This antibody Fv is designed against a MORN repeat protein from Pseudomonadota, and the target sequence may be a single domain of it. Every structure, contact and binding effect described here comes out of computation; nothing has been measured at the bench. Residues are numbered sequentially along each chain shown, so these are not standard antibody numbers.

Target: MKQNGIITNSETTTYYKNGKIHREDGPAIEWINGNKHWLLSDRLHRTDGPAIDLVETELGTVKKWSINGKYHREDGPAVEFGNGYKEWWIDGEQITEEEFNQIQESKQA

Starting design: VH: QVQLVESGGGLVQPGGSLRLSCAASGFTVSDNRMSWVRQAPGKGLEWVSAISAKYGFTYYADSVKGRFTISRDNSKNTLYLQMNSLRAEDTAVYYCARINMDGGDPVYLDVWGQGTLVTVSS VL: QSALTQPASVSGSPGQSITISCTGTSSNIGLFNSVSWYQQHPGKAPKLMIYGVSNRPSGVSNRFSGSKSGNTASLTISGLQAGDEADYYCSSRTLDPGSLVFGTGTKVEIK

Predicted starting complex, target first:
């Protein structure tokens, strides 16, 4: 039997569809402390913001952009920590900021 | 069914050059991040170089930067390592390996070749 | 590009469990859930045993398990068998794109 619905415990609320973590209109996992993950069918996915949004860690905030389970962002760094640390990712592959800029510049051509 | 086979190793004098080849089967080289890892006799593993999948960006360990060049020929589904200005410390078994990033945080080498020995000696 | 620190050797008796440590820094093991472990028999290529700290690839026995705490990762081998005698290397991603760091290696001996 495939699990559907919402499961809440002392730390999290998790949304399920067909036995997979899934929510289209908001975060699919919400922690009581404010941390949030967006997922479609067990894969991290969000088009309008970070798919991983952690509110307070040893590194400050943690934000990670993902499309279909792969880190990806075309308008900035796909990983941002509140301490200023950043990483650039396209289609699940980490590259340097300079390489990211080269890719975006080639799309303008 | 996925396989990597290295070739081109041998004995070479210091200051010499050698080109290693790594033939891939069961997957497309240009769809995957690929790497070279070496192991000196009796020593541990050392990452040497990598080439990114789609855009072909290249990366090198400091110990080989400026002397080694990673490349690929997509029509032959083959990865290469051009080694110039060879030194005794470059003596090692050279492995090619596929890097898997699993779309995010985990980075690991999921497919390895059998290795090819390079000996740099006068 | 400093190597991750592993003990030079670990030994155990057949059927027992052993644990291999792998210590790095807050810039690699501490920061990322990206530890992998490789088994290497003499004259053979390394074989992936664990990735992403604790995941087993298909075909790897459930006797192998991985974990981490802080800057130290661990590989545990339960039910030791003669075929487990090999060198074991940990690895982690670093802050530099495209690079990896390996551990110093641990020889596992069955006594």
């Amino acid at each position: 039997m495939k699990q559907n619905g919402i499961i809440t415990n002392s730390e999290t609320t998790t949304y399920y569809k067909n036995g997979k973590i899934h929510r289209e209109d908001g975060p699919a996992i919400e922690w009581i402390n404010g941390n949030k993950h967006w997922l479609l069918s067990d894969r991290l996915h969000r088009t309008d913001g970070p798919a991983i949004d952690l509110v307070e860690t040893e590194l400050g905030t943690v934000k990670k952009w993902s499309i279909n389970g792969k880190y990806h962002r075309e308008d900035g760094p796909a990983v941002e920590f509140g301490n200023g640390y950043k990483e650039w990712w396209i289609d699940g592959e980490q590259i340097t900021e300079e390489e990211f800029n080269q890719i975006q510049e080639s799309k303008q051509a | 069914q996925v396989q990597l086979v290295e070739s081109g190793g041998g004995l070479v004098q210091p200051g010499g050059s050698l080109r290693l080849s790594c033939a891939a089967s069961g997957f497309t080289v240009s769809d995957n991040r690929m790497s070279w890892v070496r192991q000196a006799p009796g020593k541990g593993l050392e990452w040497v170089s990598a080439i990114s999948a789609k855009y072909g960006f290249t990366y090198y360990a400091d110990s080989v930067k400026g002397r080694f060049t990673i490349s690929r020929d997509n029509s032959k589904n083959t990865l290469y390592l051009q080694m110039n200005s060879l030194r005794a410390e470059d003596t090692a078994v050279y492995y090619c390996a596929r890097i898997n990033m699993d779309g995010g945080d985990p980075v690991y080498l999921d497919v390895w070749g059998q290795g090819t020995l390079v000996t740099v000696s006068s | 590009q400093s190597a991750l620190t592993q003990p030079a050797s670990v030994s155990g008796s057949p059927g027992q469990s052993i644990t291999i440590s792998c210590t790095g820094t807050s810039s690699n093991i501490g920061l990322f859930n990206s530890v992998s472990w490789y088994q290497q028999h003499p004259g053979k290529a390394p074989k992936l045993m664990i990735y992403g700290v604790s995941n087993r690839p298909s075909g790897v026995s459930n006797r192998f398990s991985g974990s981490k705490s802080g800057n130290t990762a661990s590989l545990t081998i339960s039910g030791l068998q003669a075929g487990d005698e090999a060198d074991y290397y940990c690895s982690s991603r670093t802050l530099d794109p495209g690079s990896l760091v390996f551990g110093t290696g641990t020889k596992v001996e069955i006594k």

The starting design grips the target with both chains. On the heavy chain, Arg33 pairs its positive charge with the target's Glu93, while Tyr55, Phe57 and Tyr59 lie against target residues Ile95, Glu99 and Ile103, which run from a loop into a helix. The CDR-H3 loop reaches the target's Lys64 and Tyr71, mainly through heavy-chain Asp105 and Gly103. On the light chain, Leu31 and Leu95 rest on the target's Phe81 and Tyr85, Arg93 pairs with Glu87, and Pro97 covers Gln94 to Thr96. This design is the first baseline.

The first design puts glutamate in place of heavy-chain Gly104, a CDR-H3 residue that only grazes the target's Tyr71 and Trp89. It scores below the baseline, which stays. Glu104 forms a salt bridge with the target's Lys64, but heavy-chain Asp105 loses its own salt bridge to that lysine and its hydrogen bond to Tyr71, and the Gly103 backbone bond to Tyr71 goes too. The new acid probably replaces a charge pairing more than it adds one.

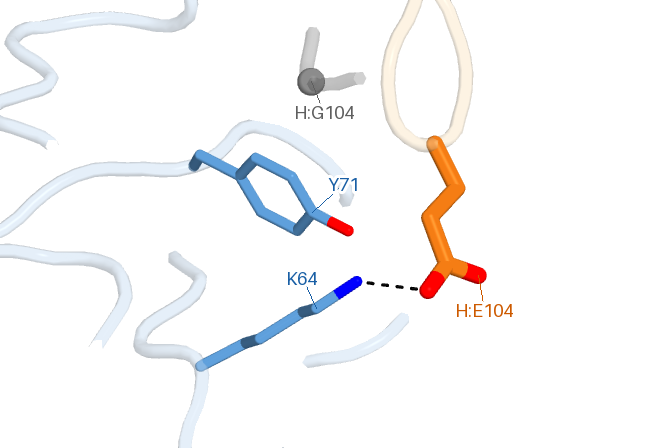
Glutamate in place of heavy-chain Gly104, with the old side chain gray, the new one orange and target residues Lys64 and Tyr71 blue; the old binder is laid onto the new pose. Only one of the repeated predictions is pictured each time, with dashes for its possible hydrogen bonds; the text counts only contacts that most of the models share.

Next comes serine in place of light-chain Pro97, the CDR-L3 residue lying against the target's Gln94, Ile95 and Thr96. The design scores level with the baseline, which is kept. Ser97 touches the same three residues only lightly, so this packing seems to contribute little to the prediction.

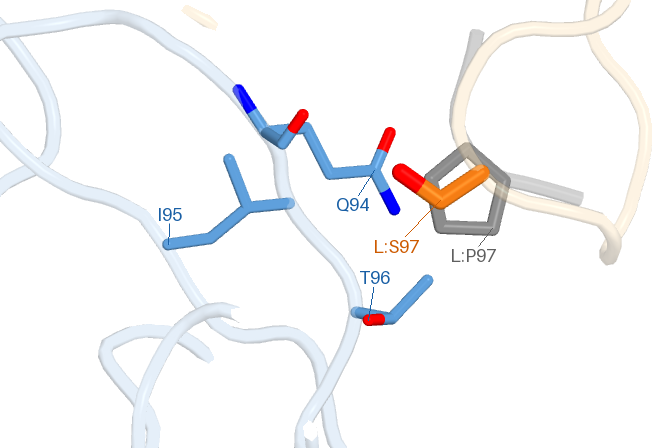
Serine in place of light-chain Pro97, beside target residues Gln94, Ile95 and Thr96.

Three swaps now come together: lysine in place of heavy-chain Phe57, lysine in place of heavy-chain Asp105, and valine in place of light-chain Phe32. Phe57 packs against the target's Ile95, Glu99 and Ile103; Asp105 bridges to Lys64 and hydrogen-bonds to Tyr71; Phe32 lightly touches Tyr85 and Glu87. This design falls far below the baseline, which stands, and the model cannot place any of the three new residues reliably. Lysine at 105 would set like charges near Lys64, a plausible part of the loss, though the swaps are not separated.

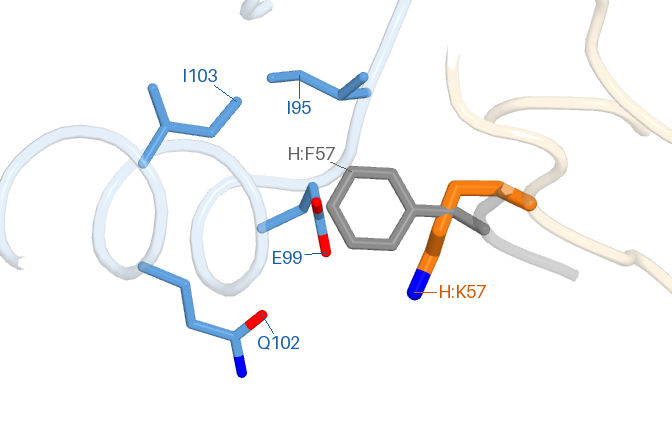
Lysine in place of heavy-chain Phe57, near target residues Ile95, Glu99, Gln102 and Ile103.

The following design changes CDR-H3 at three places: threonine in place of heavy-chain Met101, which packs on the target's Glu93; glycine in place of Asp102, which has no steady contact; and glutamate in place of Gly104, which grazes Tyr71 and Trp89. Together they are predicted to boost binding, and this design becomes the baseline. The Thr101 side chain hydrogen-bonds to the backbone of the target's Gly92, Gly102 skims Gly69, and Glu104 packs on Tyr71. There is a price, as heavy-chain Asp105 loses its hydrogen bond to Tyr71 and sits near the like-charged Glu87. Since glutamate at 104 alone scores below its baseline, the gain likely depends on the surrounding swaps.

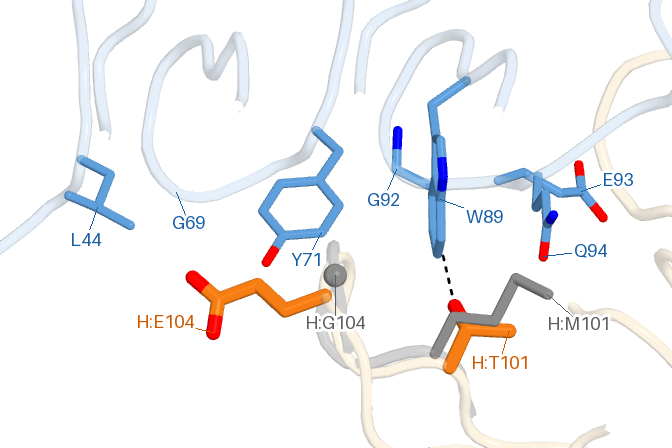
Threonine in place of heavy-chain Met101 and glutamate in place of heavy-chain Gly104, with target residues Leu44, Gly69, Tyr71, Trp89, Gly92, Glu93 and Gln94.

Another triple puts arginine in place of heavy-chain Lys54, arginine in place of heavy-chain Tyr55, and glycine in place of heavy-chain Glu104. In the baseline, Lys54 forms a salt bridge with the target's Asp91 and a backbone hydrogen bond to Glu93, Tyr55 packs on Ile90 and Ile103, and Glu104 packs on Tyr71. Predicted binding drops sharply, so the baseline is unchanged. None of the new residues settles into a dependable position. Arginine at 55 puts a charge where the target offers isoleucines, which may hurt, but the three effects cannot be told apart.

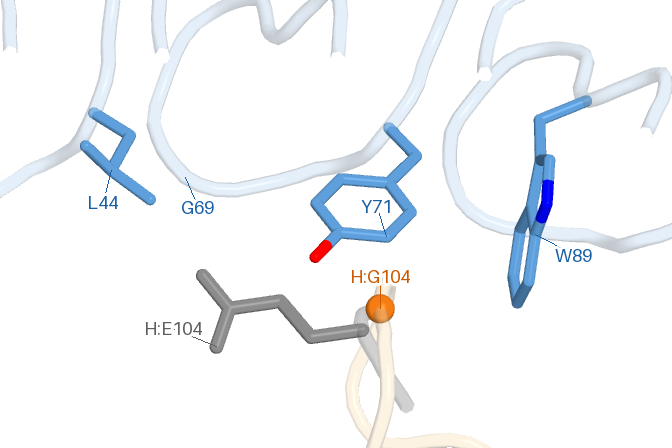
Glycine in place of heavy-chain Glu104, near target residues Leu44, Gly69, Tyr71 and Trp89.

On the light chain, glycine takes the place of Leu95, whose side chain packs on the target's Tyr85. The design scores above the baseline and replaces it. Gly95 gives up that packing, while its backbone gains a hydrogen bond to the target's Gln94. A smaller residue may let the loop settle more favorably here.

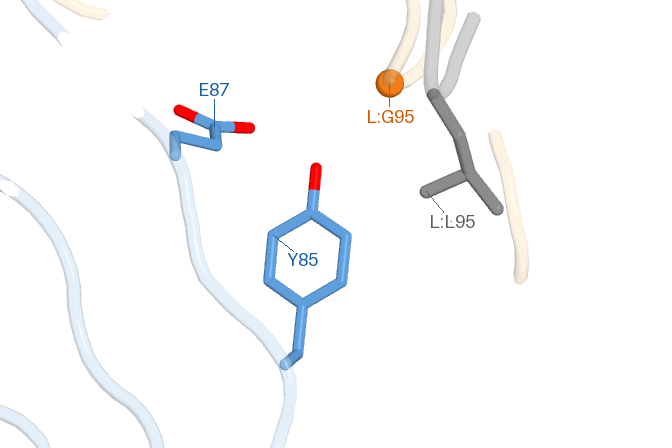
Glycine in place of light-chain Leu95, with target residues Tyr85 and Glu87.

Three heavy-chain swaps follow: valine in place of Arg33, leucine in place of Phe57, and glutamate in place of Gly103. Arg33 bridges to the target's Glu93 and hydrogen-bonds to the backbone of Gln94, Phe57 packs on Ile95, Glu99 and Ile103, and the Gly103 backbone bonds to that of Tyr71. Together they are predicted to diminish binding, and the baseline holds. Val33 has no steady contact, Leu57 keeps Ile95 and Glu99 but not Ile103, and Glu103 merely brushes Gly69. Heavy-chain Tyr55 gains Ile90 and light-chain Leu31 gains Phe81, but Thr101 loses Gly92 and Asp105 loses Lys64 and Tyr71. The broad loss of CDR-H3 contacts probably matters, though no one swap can be blamed.

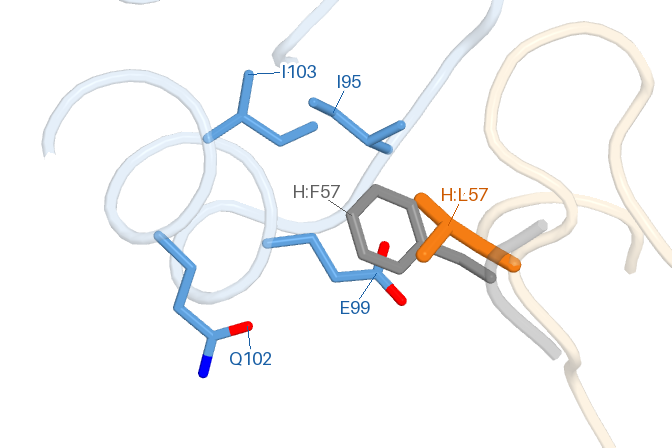
Leucine in place of heavy-chain Phe57, beside target residues Ile95, Glu99, Gln102 and Ile103.

The next design has methionine in place of heavy-chain Tyr55, which packs on the target's Ile103; leucine in place of light-chain Phe32, which grazes Tyr85 and Glu87; and histidine in place of light-chain Gly95, whose backbone bonds to Gln94. It scores below the baseline, which remains. Met55 still packs on Ile103, Leu32 brushes only Glu87, and His95 touches Tyr85 and Gln94 without the hydrogen bond. Heavy-chain Lys54 also loses its backbone bond to Glu93. These lost hydrogen bonds may explain part of the drop, with the share of each swap unknown.

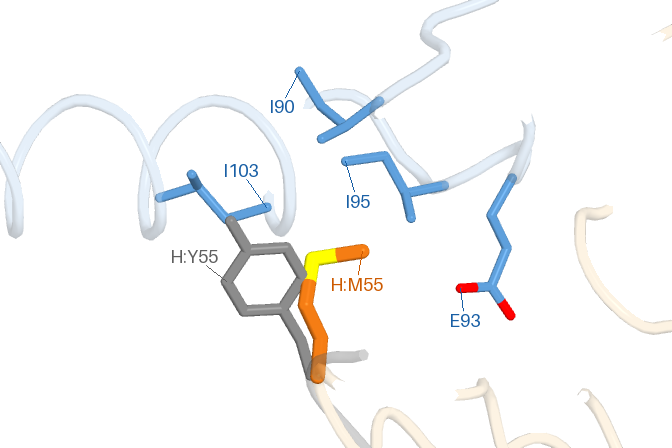
Methionine in place of heavy-chain Tyr55, near target residues Ile90, Glu93, Ile95 and Ile103.

Threonine in place of heavy-chain Lys54 is tried alone; in the current baseline, Lys54 bonds through its backbone to the target's Glu93. The score hardly moves, and the baseline is retained. Thr54 keeps the same bond, which does not depend on the side chain and so may explain the tolerance. Elsewhere, light-chain Leu31 gains packing on Phe81 and heavy-chain Thr101 loses its bond to Gly92.

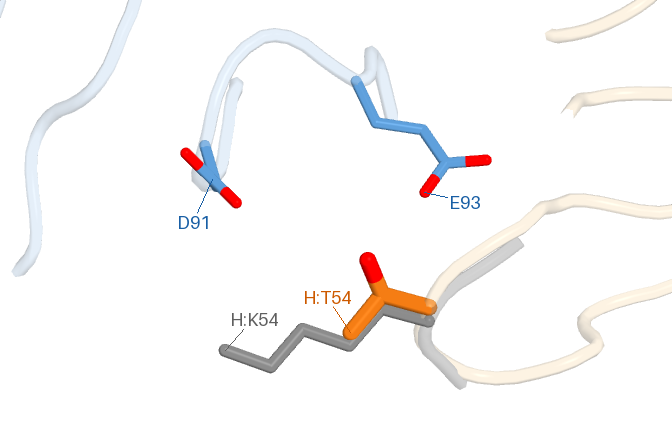
Threonine in place of heavy-chain Lys54, with target residues Asp91 and Glu93.

Here arginine in place of heavy-chain Lys54 joins two light-chain swaps, aspartate in place of Asn28 and glycine in place of Leu31. Lys54 has its backbone bond to the target's Glu93, Asn28 has no steady contact, and Leu31 packs on Leu59. Binding is predicted to diminish, leaving the baseline in place. Arg54 keeps the backbone bond and adds a salt bridge with Asp91, Asp28 still contacts nothing steadily, and Gly31 trades its packing for a backbone hydrogen bond to Lys64. Losing the greasy side chain at 31 may be the cost, but the combination does not prove it.

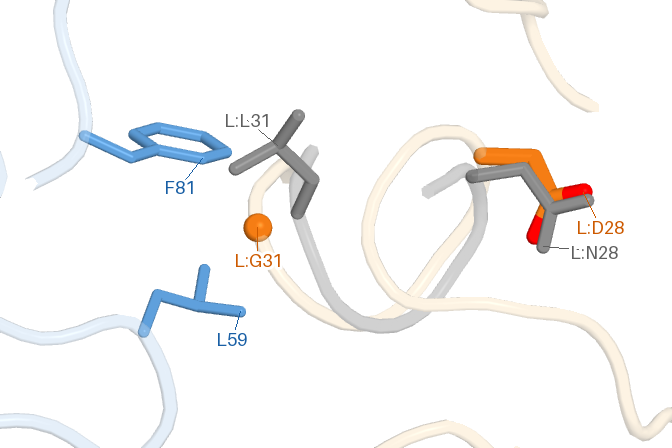
Glycine in place of light-chain Leu31 and aspartate in place of light-chain Asn28, with target residues Leu59 and Phe81 and the old binder laid onto the new pose.

Valine in place of light-chain Leu31 revisits that position on its own, where leucine packs on the target's Leu59. This design and the baseline score about the same, so the baseline stays. Val31 packs on Phe81 instead, while heavy-chain Lys54 loses its backbone bond to Glu93. Either hydrophobic side chain apparently suits this greasy patch.

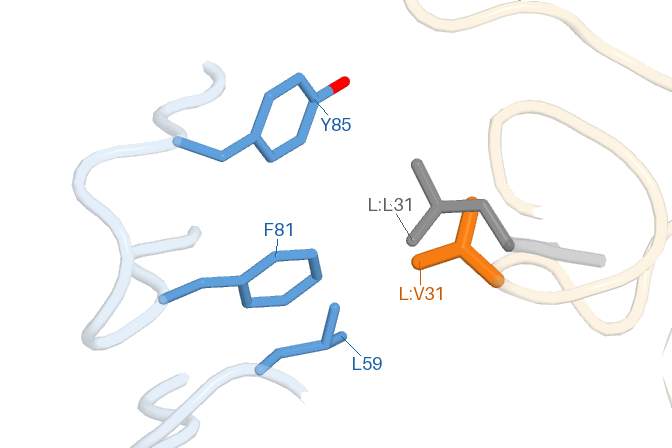
Valine in place of light-chain Leu31, near target residues Leu59, Phe81 and Tyr85.

With isoleucine in place of heavy-chain Tyr55, the residue packing on the target's Ile103 loses its aromatic ring. The design scores below the baseline, which is kept. Ile55 still packs on Ile103, but the Lys54 backbone bond to Glu93 disappears. Hydrophobic contact alone seems insufficient, and the tyrosine's larger aromatic side chain may be what is missed.

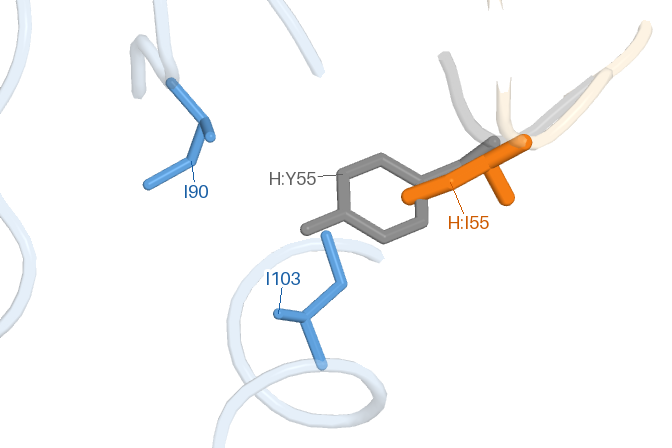
Isoleucine in place of heavy-chain Tyr55, beside target residues Ile90 and Ile103.

Leucine in place of heavy-chain Arg33 removes the salt bridge with the target's Glu93 and the hydrogen bond to the backbone of Gln94. Even so, the score is about equal to the baseline's, and the baseline stays. Leu33 only brushes Glu93, and heavy-chain Thr101 loses Gly92, while light-chain Leu31 gains Phe81. The contacts do not explain why so little changes.

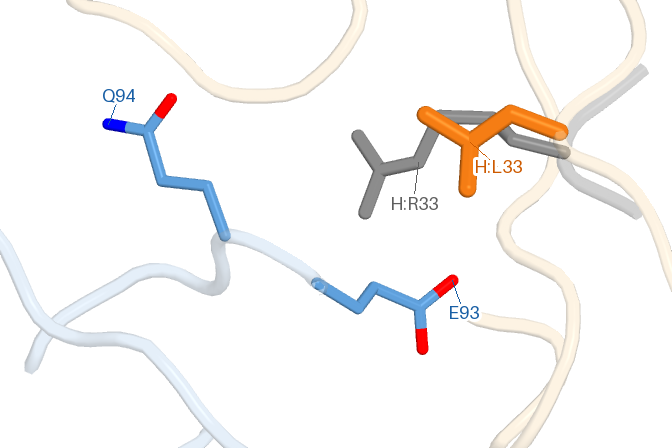
Leucine in place of heavy-chain Arg33, with target residues Glu93 and Gln94.

Glycine in place of heavy-chain Pro106 alters a CDR-H3 residue with no steady target contact. The design scores above the baseline and takes its place. Gly106 touches nothing either, but the loop around it shifts: the Gly102 backbone bonds to the backbones of the target's Tyr71 and Gly92, and Glu104 packs on Ile52. In exchange, the Gly103 backbone bond and Asp105's contacts with Lys64 and Tyr71 are lost. Glycine is more flexible than proline, which probably helps the loop resettle.

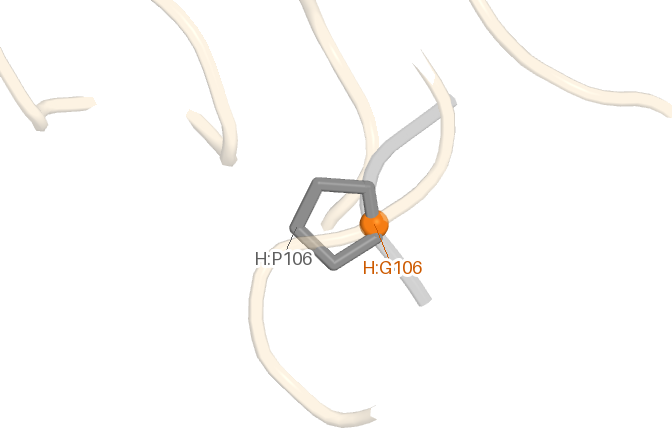
Glycine in place of heavy-chain Pro106, with no target residue close enough to be drawn.

Lysine in place of light-chain Arg93 tests a residue that bridges to the target's Glu87 and hydrogen-bonds to Gln94. The result is on a par with the baseline, which is retained. Lys93 keeps both contacts, as its matching positive charge would suggest.

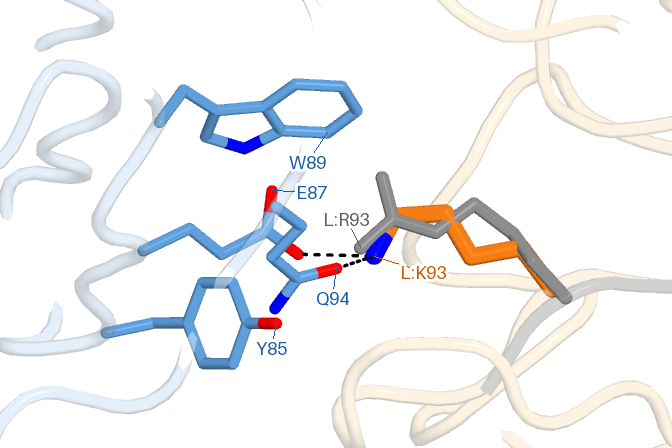
Lysine in place of light-chain Arg93, near target residues Tyr85, Glu87, Trp89 and Gln94.

Phenylalanine in place of heavy-chain Gly103 puts a large ring where glycine just touches the target's Gly69 and Tyr71. The design scores far below the baseline, which does not change. Phe103 finds no steady contact, and the backbone bonds of heavy-chain Lys54 to Glu93 and of Gly102 to Tyr71 and Gly92 all vanish. The added bulk probably disrupts the loop.

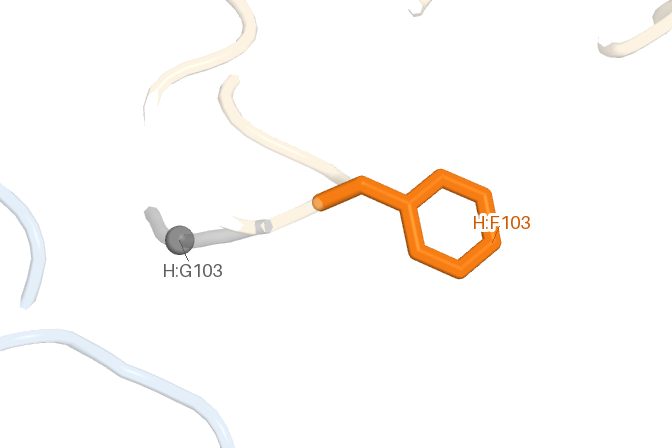
Phenylalanine in place of heavy-chain Gly103, with the old binder laid onto the new pose and no target residue close enough to be drawn.

Glutamine in place of light-chain Asp96 changes a residue that lightly touches the target's Gln94. It is predicted to diminish binding, so the baseline stands. Gln96 touches Gln94 just as lightly. Light-chain Arg93 loses its hydrogen bond to Gln94, yet Ser26 gains one to Glu58, and Leu31 gains packing on Thr57 and a backbone bond to Lys64. These mixed changes do not clearly account for the drop.

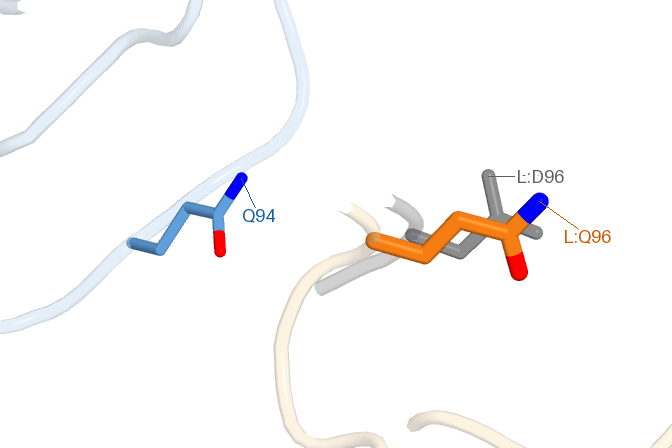
Glutamine in place of light-chain Asp96, with target residue Gln94.

The best design overall is therefore the one with glycine at heavy-chain 106, which also carries Thr101, Gly102 and Glu104 on the heavy chain and Gly95 on the light chain. It scores far above the starting design. In its model, Glu104 packs on the target's Leu44, Ile52 and Tyr71 and bonds to both Lys64 and Tyr71.

Final design: VH: QVQLVESGGGLVQPGGSLRLSCAASGFTVSDNRMSWVRQAPGKGLEWVSAISAKYGFTYYADSVKGRFTISRDNSKNTLYLQMNSLRAEDTAVYYCARINTGGEDGVYLDVWGQGTLVTVSS VL: QSALTQPASVSGSPGQSITISCTGTSSNIGLFNSVSWYQQHPGKAPKLMIYGVSNRPSGVSNRFSGSKSGNTASLTISGLQAGDEADYYCSSRTGDPGSLVFGTGTKVEIK

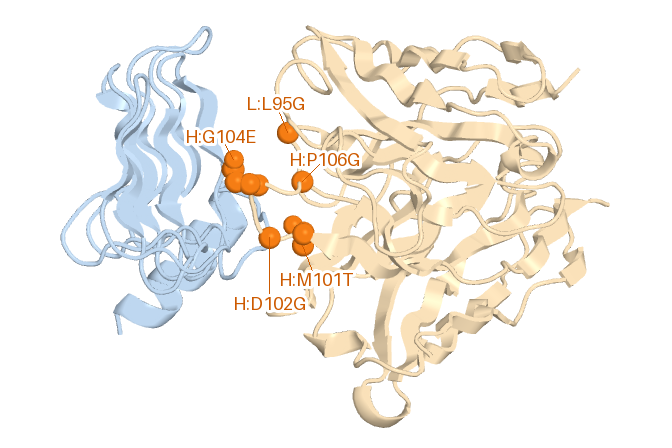
The whole final complex, with the target pale blue, the binder pale orange and the side chains that differ from the start shown as orange spheres.

For this target, the predictions favor a compact, flexible CDR-H3 with small residues around one well-placed acid. Heavy-chain Gly103 should stay small, since phenylalanine there is costly, and glycine suits position 106. Glutamate at 104 can serve Lys64 and Tyr71, but it helps only alongside Thr101 and Gly102, whose separate shares are unknown. Against Ile103, heavy-chain position 55 favors tyrosine over isoleucine; methionine and arginine also appear only in weaker designs, though with other swaps. Phe57 covers the same hydrophobic area and is best kept, although its replacements were never tested alone.

On the light chain, position 31 wants a hydrophobic side chain, leucine or valine, facing Leu59 and Phe81. Position 93 wants a positive charge for Glu87, and either arginine or lysine serves. Position 95 favors glycine over leucine, and Asp96 is better left alone. Some positions are forgiving: heavy-chain 33 accepts leucine despite the lost salt bridge, heavy-chain 54 accepts threonine, and light-chain 97 accepts serine. The main things to avoid are bulk at heavy-chain 103 and, with less certainty, positive charge at heavy-chain 55, 57 or 105.